The site on phage protein D poses a problem of mixed chemistry: its largely helical surface sets hydrophobic side chains among acidic and basic ones. A binder has to cover the nonpolar patches while leaving the nearby charges either paired or in water. Here the binder is a nanobody (VHH) of 119 residues.

Target sequence: MPWGKSDEEKQVEAAQRKLQAQQAEDQRAREAFLRTPVGQATEAKKRGDRFFEAQLDAAQLKGAASAFGSSDNTLRPHASAPDTLGQIEEIGWRLEHVSHAFIETGATTTNRMLGTGQGMVTRGLVTGFYLFRNAD

Starting nanobody: QVQLVESGGGLVQAGGSLRLSCAASGSISNFDIVGWYRQAPGKQRELVAAIYLFDVINYADSVKGRFTISRDNAKNTVYLQMNSLKPGDTAVYYCNLKRYEGDDRYSYWGQGTQVTVSS

All structures and outcomes are computed rather than measured, with each effect obtained by comparing how a structure prediction model rates two interfaces. Residues are numbered sequentially along each chain, not by an antibody scheme. Each variant is made from, and compared with, the best design so far, called the baseline.

At the start, the nanobody's CDR2 lies across target residues that include F33, T42, K46 and I91. Framework residues Y37 and L47 meet the target's E90, while CDR1 and CDR3 both touch its F33.

## Variant 1: L53->I

The CDR2 swap L53->I ranks lower than the starting design, which remains the baseline. Isoleucine touches the same target residues as leucine (R30, F33 and L34), and the binder's Y52 adds a contact with target T42. The contacts do not explain the loss, though branching closer to the backbone may make isoleucine a poorer fit.

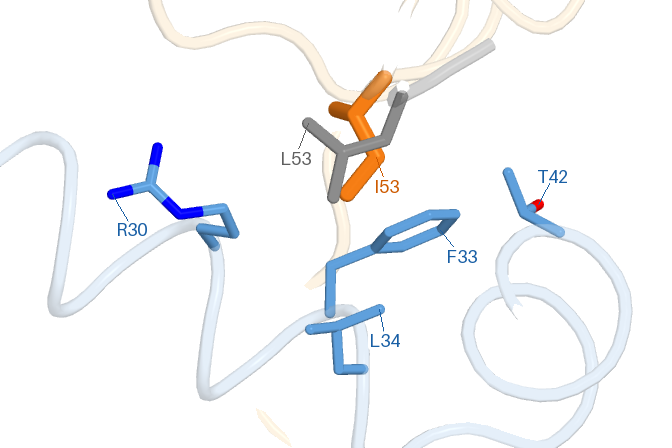
L53->I, with the old side chain in gray, the new one in orange, and target residues R30, F33, L34 and T42 in blue. Throughout, dashed lines are the polar contacts of just the one model drawn; the description keeps to bonds found in a majority of the models.

## Variant 2: D32->L

In CDR1, D32->L is predicted to be neutral and is not kept. Aspartate rests against the target's F33, and leucine extends that contact to A29 and R30. The pose shifts, and the binder's S29 and N30 gain hydrogen bonds to target D26 and E25, respectively. Meanwhile binder Y37 stops packing against target E90, Y52 loses its hydrogen bond to that residue's backbone, and K98 leaves target Q87. The gains and losses appear to cancel.

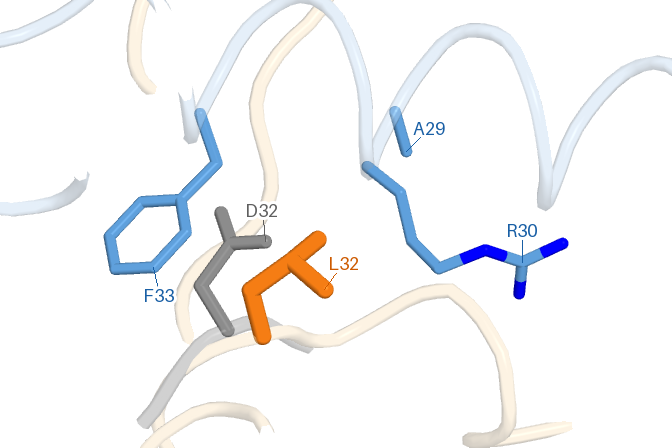
D32->L beside target residues A29, R30 and F33.

## Variant 3: F54->K/G102->P

With F54->K/G102->P, the modelled interface improves, and the pair enters the baseline. In CDR2, F54 lies against target L34, E43 and K46, and its backbone hydrogen-bonds to K46. Lysine gives all this up and sits near the like charge of target R30. In CDR3, G102 only grazes target T36, whereas proline settles against A32.

Elsewhere, binder I33 gains target F33, and Y52 and L53 both reach target T42. L53 lets go of target R30 and L34, and binder K98 of target Q87. The benefit may come from this repacking or from proline stiffening its loop, but this variant cannot separate the two swaps.

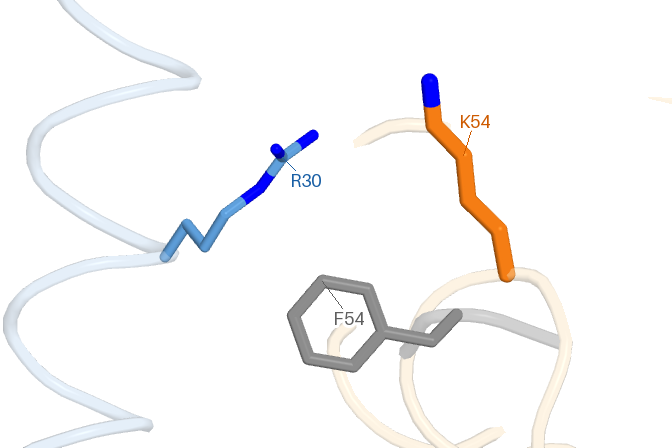
F54->K near target R30, with the old binder laid onto the new pose.

## Variant 4: V56->F

V56->F leaves the ranking essentially unchanged, so the baseline keeps valine. This CDR2 valine contacts the target's T42, K45 and K46, while phenylalanine retains only the lysines. Binder L53 picks up target E43, but Y52 loses its hydrogen bond to the target's E90 backbone, and binder D55 no longer packs against K46. The larger side chain seems to bring no net advantage.

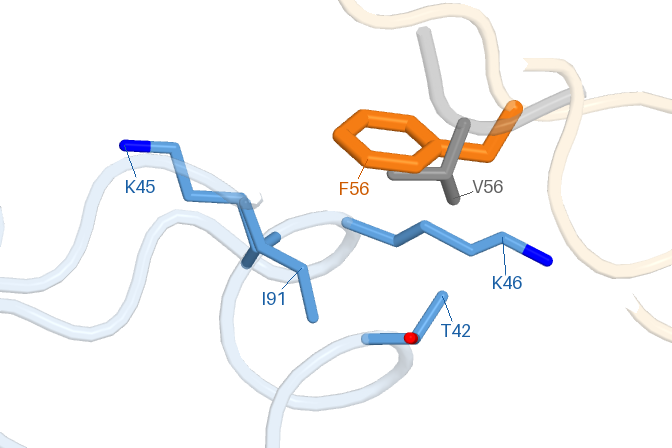
V56->F among target residues T42, K45, K46 and I91.

## Variant 5: L53->N

The swap L53->N is predicted to be deleterious and is dropped. In this baseline, leucine rests on the target's F33 and T42. Asparagine keeps F33, loses T42 and forms hydrogen bonds to target R30 and E43. Those charged residues can also bond to water, so the new bonds probably repay too little for the nonpolar surface removed.

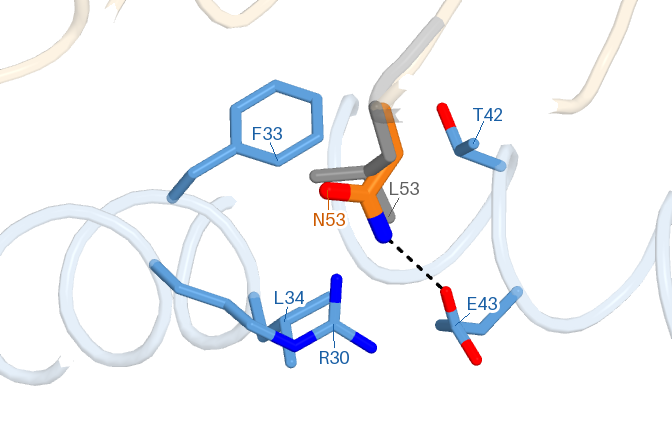
L53->N with target residues R30, F33, L34, T42 and E43.

## Variant 6: L53->F/R105->K

L53->F/R105->K ranks far lower, and neither swap is carried forward. Phenylalanine stays on target F33 but exchanges T42 for R30. In CDR3, lysine preserves arginine's salt bridge to target D83 and loses its hydrogen bond to Q87. The binder's I33 comes off F33, while its K98 and Y100 gain target Q87 and V38, respectively. An ill-fitting ring, the missing hydrogen bond or both could be responsible.

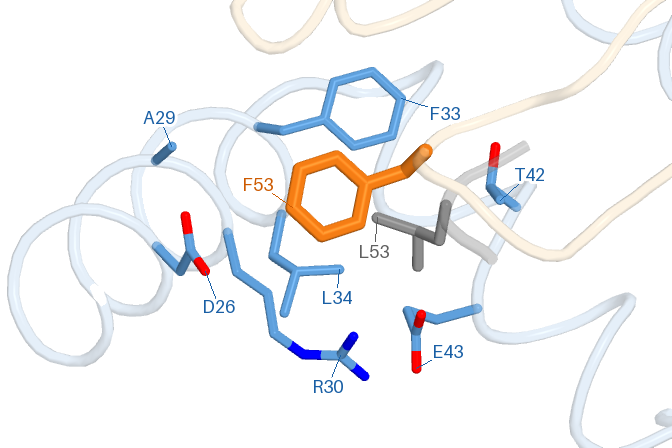
L53->F and the surrounding target residues, including R30, F33 and T42.

## Variant 7: Y52->F

By the model, Y52->F makes the nanobody more likely to bind, and it joins the baseline. The CDR2 tyrosine lies against target T42 and I91 and hydrogen-bonds to the backbone of E90. Phenylalanine, which lacks only the hydroxyl, keeps T42 and I91 and replaces the bond with packing against E90. A plausible reading is that the ring does the useful work, while the hydroxyl costs more to strip of water than its bond returns.

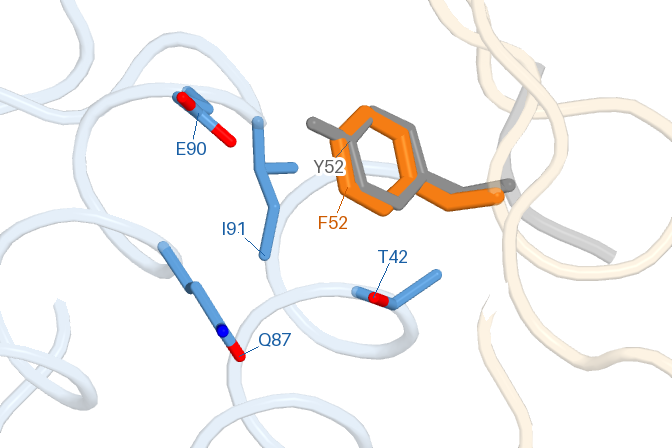
Y52->F beside target residues T42, Q87, E90 and I91.

## Variant 8: L53->I

Made on the baseline that now carries F52, L53->I ranks lower, and leucine stays. Isoleucine keeps leucine's contacts with target R30, F33 and T42 and adds L34. Binder K54 gains a salt bridge to target E43, and the backbone of binder N30 bonds to R30.

Against that, binder R99 comes near the like charge of R30, and the binder's I33, F52 and D55 lose their packing on target F33, T42 and K46, respectively. Isoleucine may fit only at its neighbors' expense here, although variant 1 ranks lower without such losses.

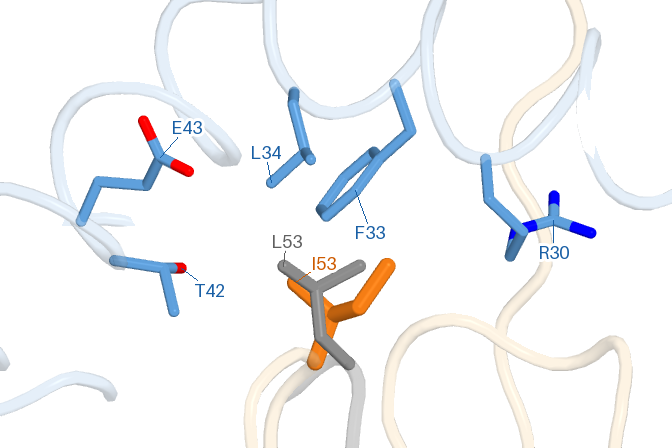
L53->I amid target residues R30, F33, L34, T42 and E43.

## Variant 9: K54->N/D103->S

The modelled interface deteriorates with K54->N/D103->S, so the baseline stands. Position 103 in CDR3 has no stable target contact before or after. K54 has none either, whereas asparagine hydrogen-bonds to target E43 and engages K46 through packing and a backbone hydrogen bond. Binder D55 loses both its salt bridge and its packing with K46, and L53 moves from target T42 to L34. Position 54 may be competing with D55 for the same lysine, though an effect of D103->S cannot be excluded.

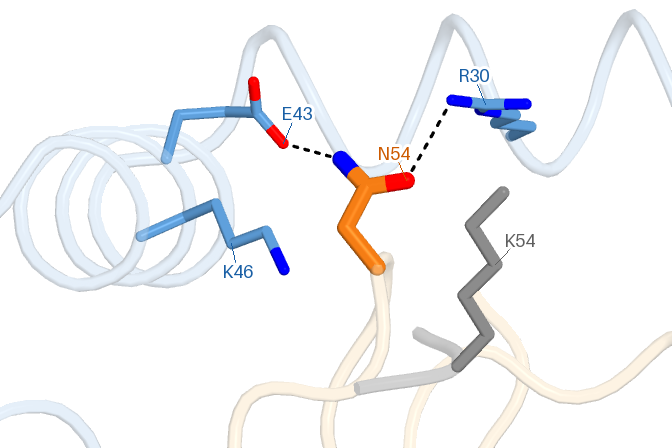
K54->N with target residues R30, E43 and K46, the old binder laid onto the new pose.

## Variant 10: F52->R/R105->T

F52->R/R105->T is far less likely to bind, by the model, and is discarded. In the baseline, F52 covers target T42, E90 and I91, while R105 makes a salt bridge to target D83 and a hydrogen bond to Q87. The variant cannot be placed reliably, so its contacts are unknown. Arginine would put a charge where a nonpolar ring sits, and threonine cannot form the salt bridge; either could contribute.

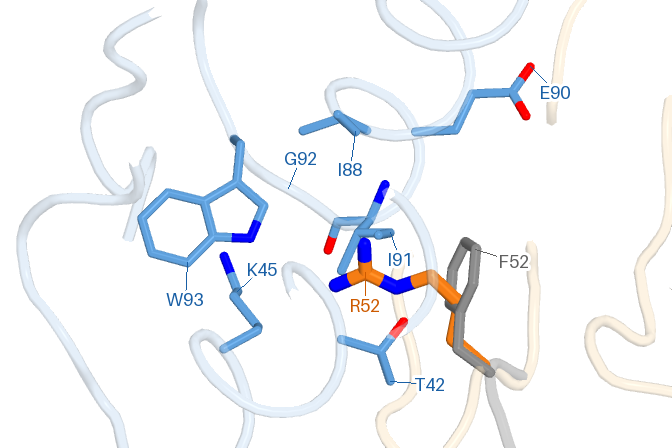
F52->R laid onto the earlier design's pose, near target residues including T42, E90 and I91.

## Variant 11: N58->T

At the end of CDR2, N58->T is predicted to be deleterious and is not adopted. Both residues hydrogen-bond to the backbone of target E90, but only asparagine also lies against I91. Binder R105 loses its hydrogen bond to target Q87 as well. This suggests that the position needs asparagine's reach in addition to its ability to bond.

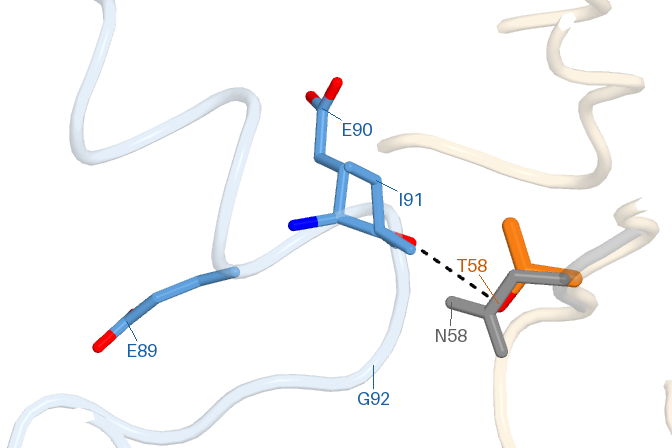
N58->T next to target residues E89, E90, I91 and G92.

## Variant 12: D55->I

With D55->I in CDR2, the modelled interface deteriorates sharply, and aspartate is retained. D55 packs against the target's K46 and forms a salt bridge with it, which isoleucine cannot do. The model finds no trustworthy placement for the variant. Since this is a single swap, position 55 clearly matters to the prediction, probably through the charge pair and perhaps also through the shape of the loop.

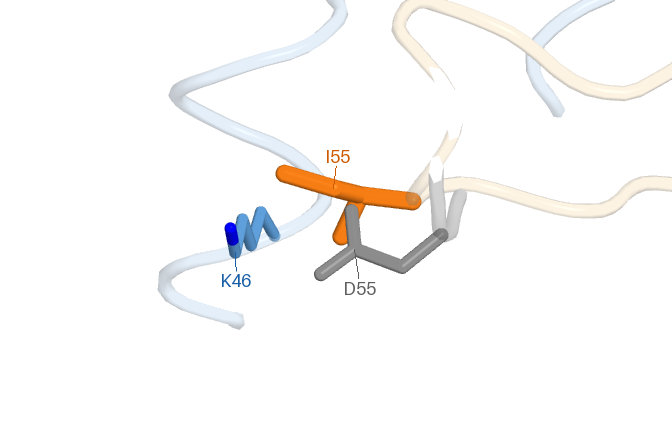
D55->I near target K46, with the variant laid onto the earlier design's pose.

## Variant 13: S29->D

S29->D ranks about level with the baseline and is left out. The CDR1 serine hydrogen-bonds to target Q22 and D26, while aspartate makes no lasting contact, possibly because D26 repels it. These bonds apparently contribute little.

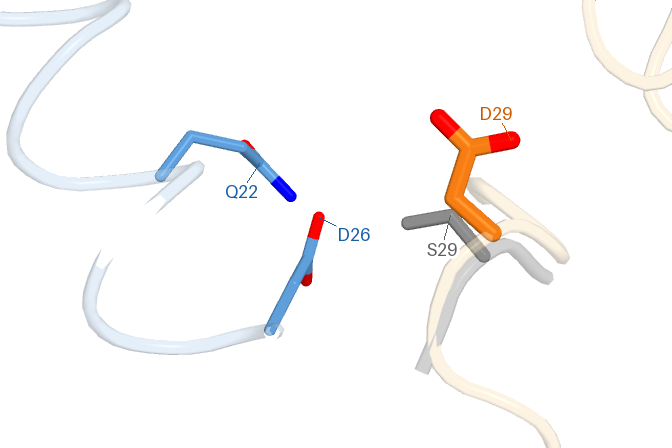
S29->D with target residues Q22 and D26.

## Variant 14: N30->Q

The neighboring swap N30->Q is predicted to be neutral, leaving the baseline as it is. Asparagine only brushes the target's E25, D26 and A29, and glutamine touches D26 and A29 just as lightly. An extra methylene seems to matter little in so loose a contact.

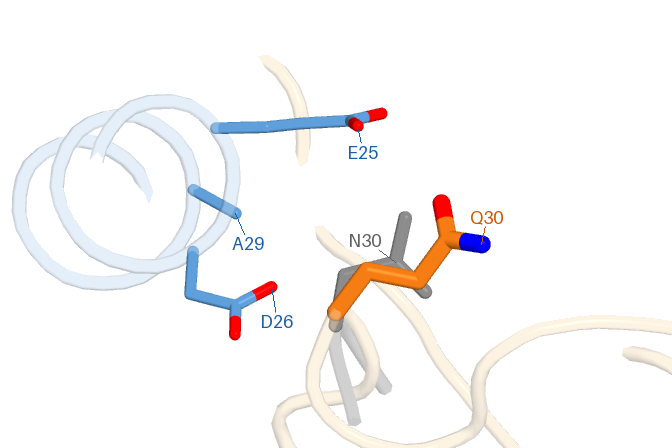
N30->Q beside target residues E25, D26 and A29.

## Variant 15: P102->G/D104->G

The modelled interface holds steady with P102->G/D104->G, and this CDR3 pair is not kept. Glycine at 102 gives up proline's contact with target A32, and position 104 has no stable contact in either form. Proline thus looks dispensable, which hints that F54->K matters in variant 3, although D104->G could be masking a loss here.

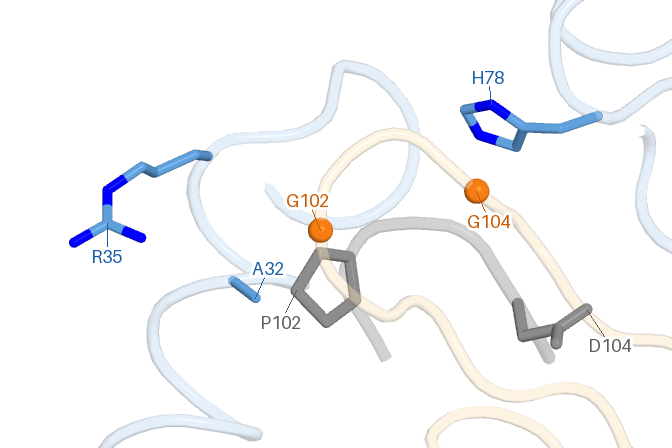
P102->G/D104->G with target residues A32, R35 and H78.

## Variant 16: L53->Q/N58->G

L53->Q/N58->G is predicted to be strongly deleterious, and the baseline is unchanged. The swaps replace the leucine lying on target R30, F33 and T42, and the asparagine that engages the target's I91 and E90 backbone. No dependable pose emerges to show new contacts. Single swaps at both positions also rank lower, so both changes may contribute.

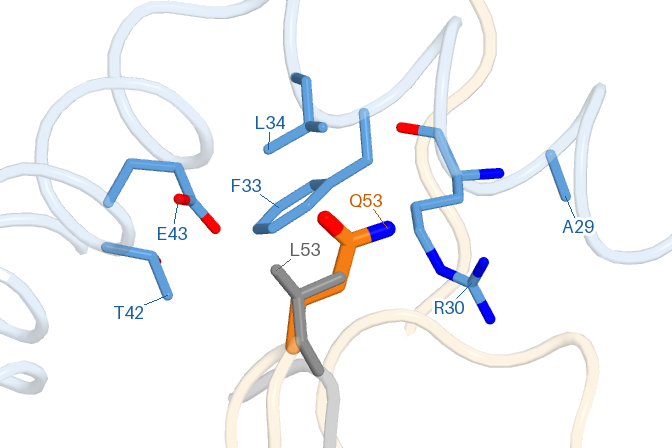
L53->Q laid onto the earlier design's pose, among target residues including R30, F33 and T42.

## Variant 17: Y100->M

The CDR3 swap Y100->M ranks higher and becomes the baseline. Tyrosine contacts target F33 and T36 and hydrogen-bonds to Q87. Methionine stays on F33, reaches target V38 and packs against Q87, while the binder's E101 and P102 gain target A32 and T36, respectively. The flexible nonpolar chain probably follows this surface better than a rigid ring, letting the loop settle closer.

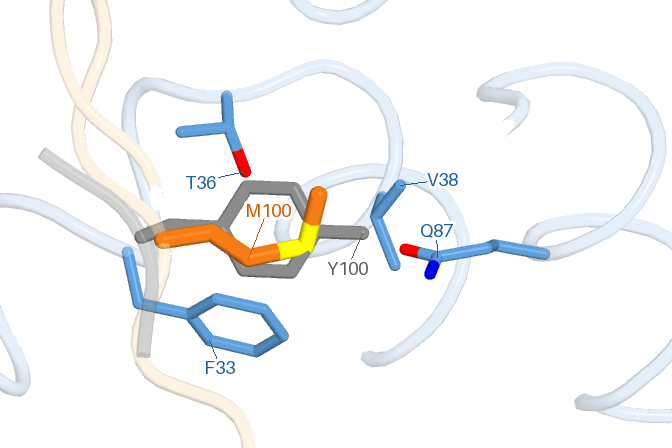
Y100->M with target residues F33, T36, V38 and Q87, the old binder laid onto the new pose.

## What the predictions favor

The best design overall is variant 17, which carries Y52->F/F54->K/Y100->M/G102->P. It ranks far higher than the start, and its interface is predicted with confidence.

Final nanobody: QVQLVESGGGLVQAGGSLRLSCAASGSISNFDIVGWYRQAPGKQRELVAAIFLKDVINYADSVKGRFTISRDNAKNTVYLQMNSLKPGDTAVYYCNLKRMEPDDRYSYWGQGTQVTVSS

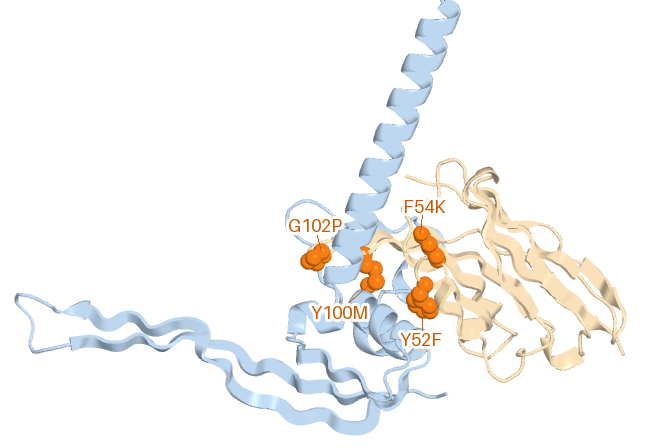
The whole final complex, with the target in pale blue, the binder in pale orange and the side chains that differ from the start as orange spheres.

The predictions favor well-fitted nonpolar side chains over the target's F33, V38, T42 and I91: on the binder, phenylalanine at 52, leucine at 53 and methionine at 100. At 52 and 100, these outrank a hydrogen-bonding tyrosine. The polar binder residues to preserve are D55, paired with target K46, and N58, which meets the target's E90 backbone and I91. Framework Y37 and L47 also contact E90 but are untested. Position 54 appears not to need a target contact of its own, and the swaps tried at binder positions 29, 30, 32 and 56 make little difference.

The predictions argue against replacing L53, even with its isomer, against a hydrophobic residue in place of D55, and against shortening N58. A charge at 52 and the loss of R105 are also suspect, though each is seen only in paired swaps. On this target, added hydrogen bonds alone are a poor guide to predicted binding, especially when they come at the cost of nonpolar packing or the salt bridge to target K46.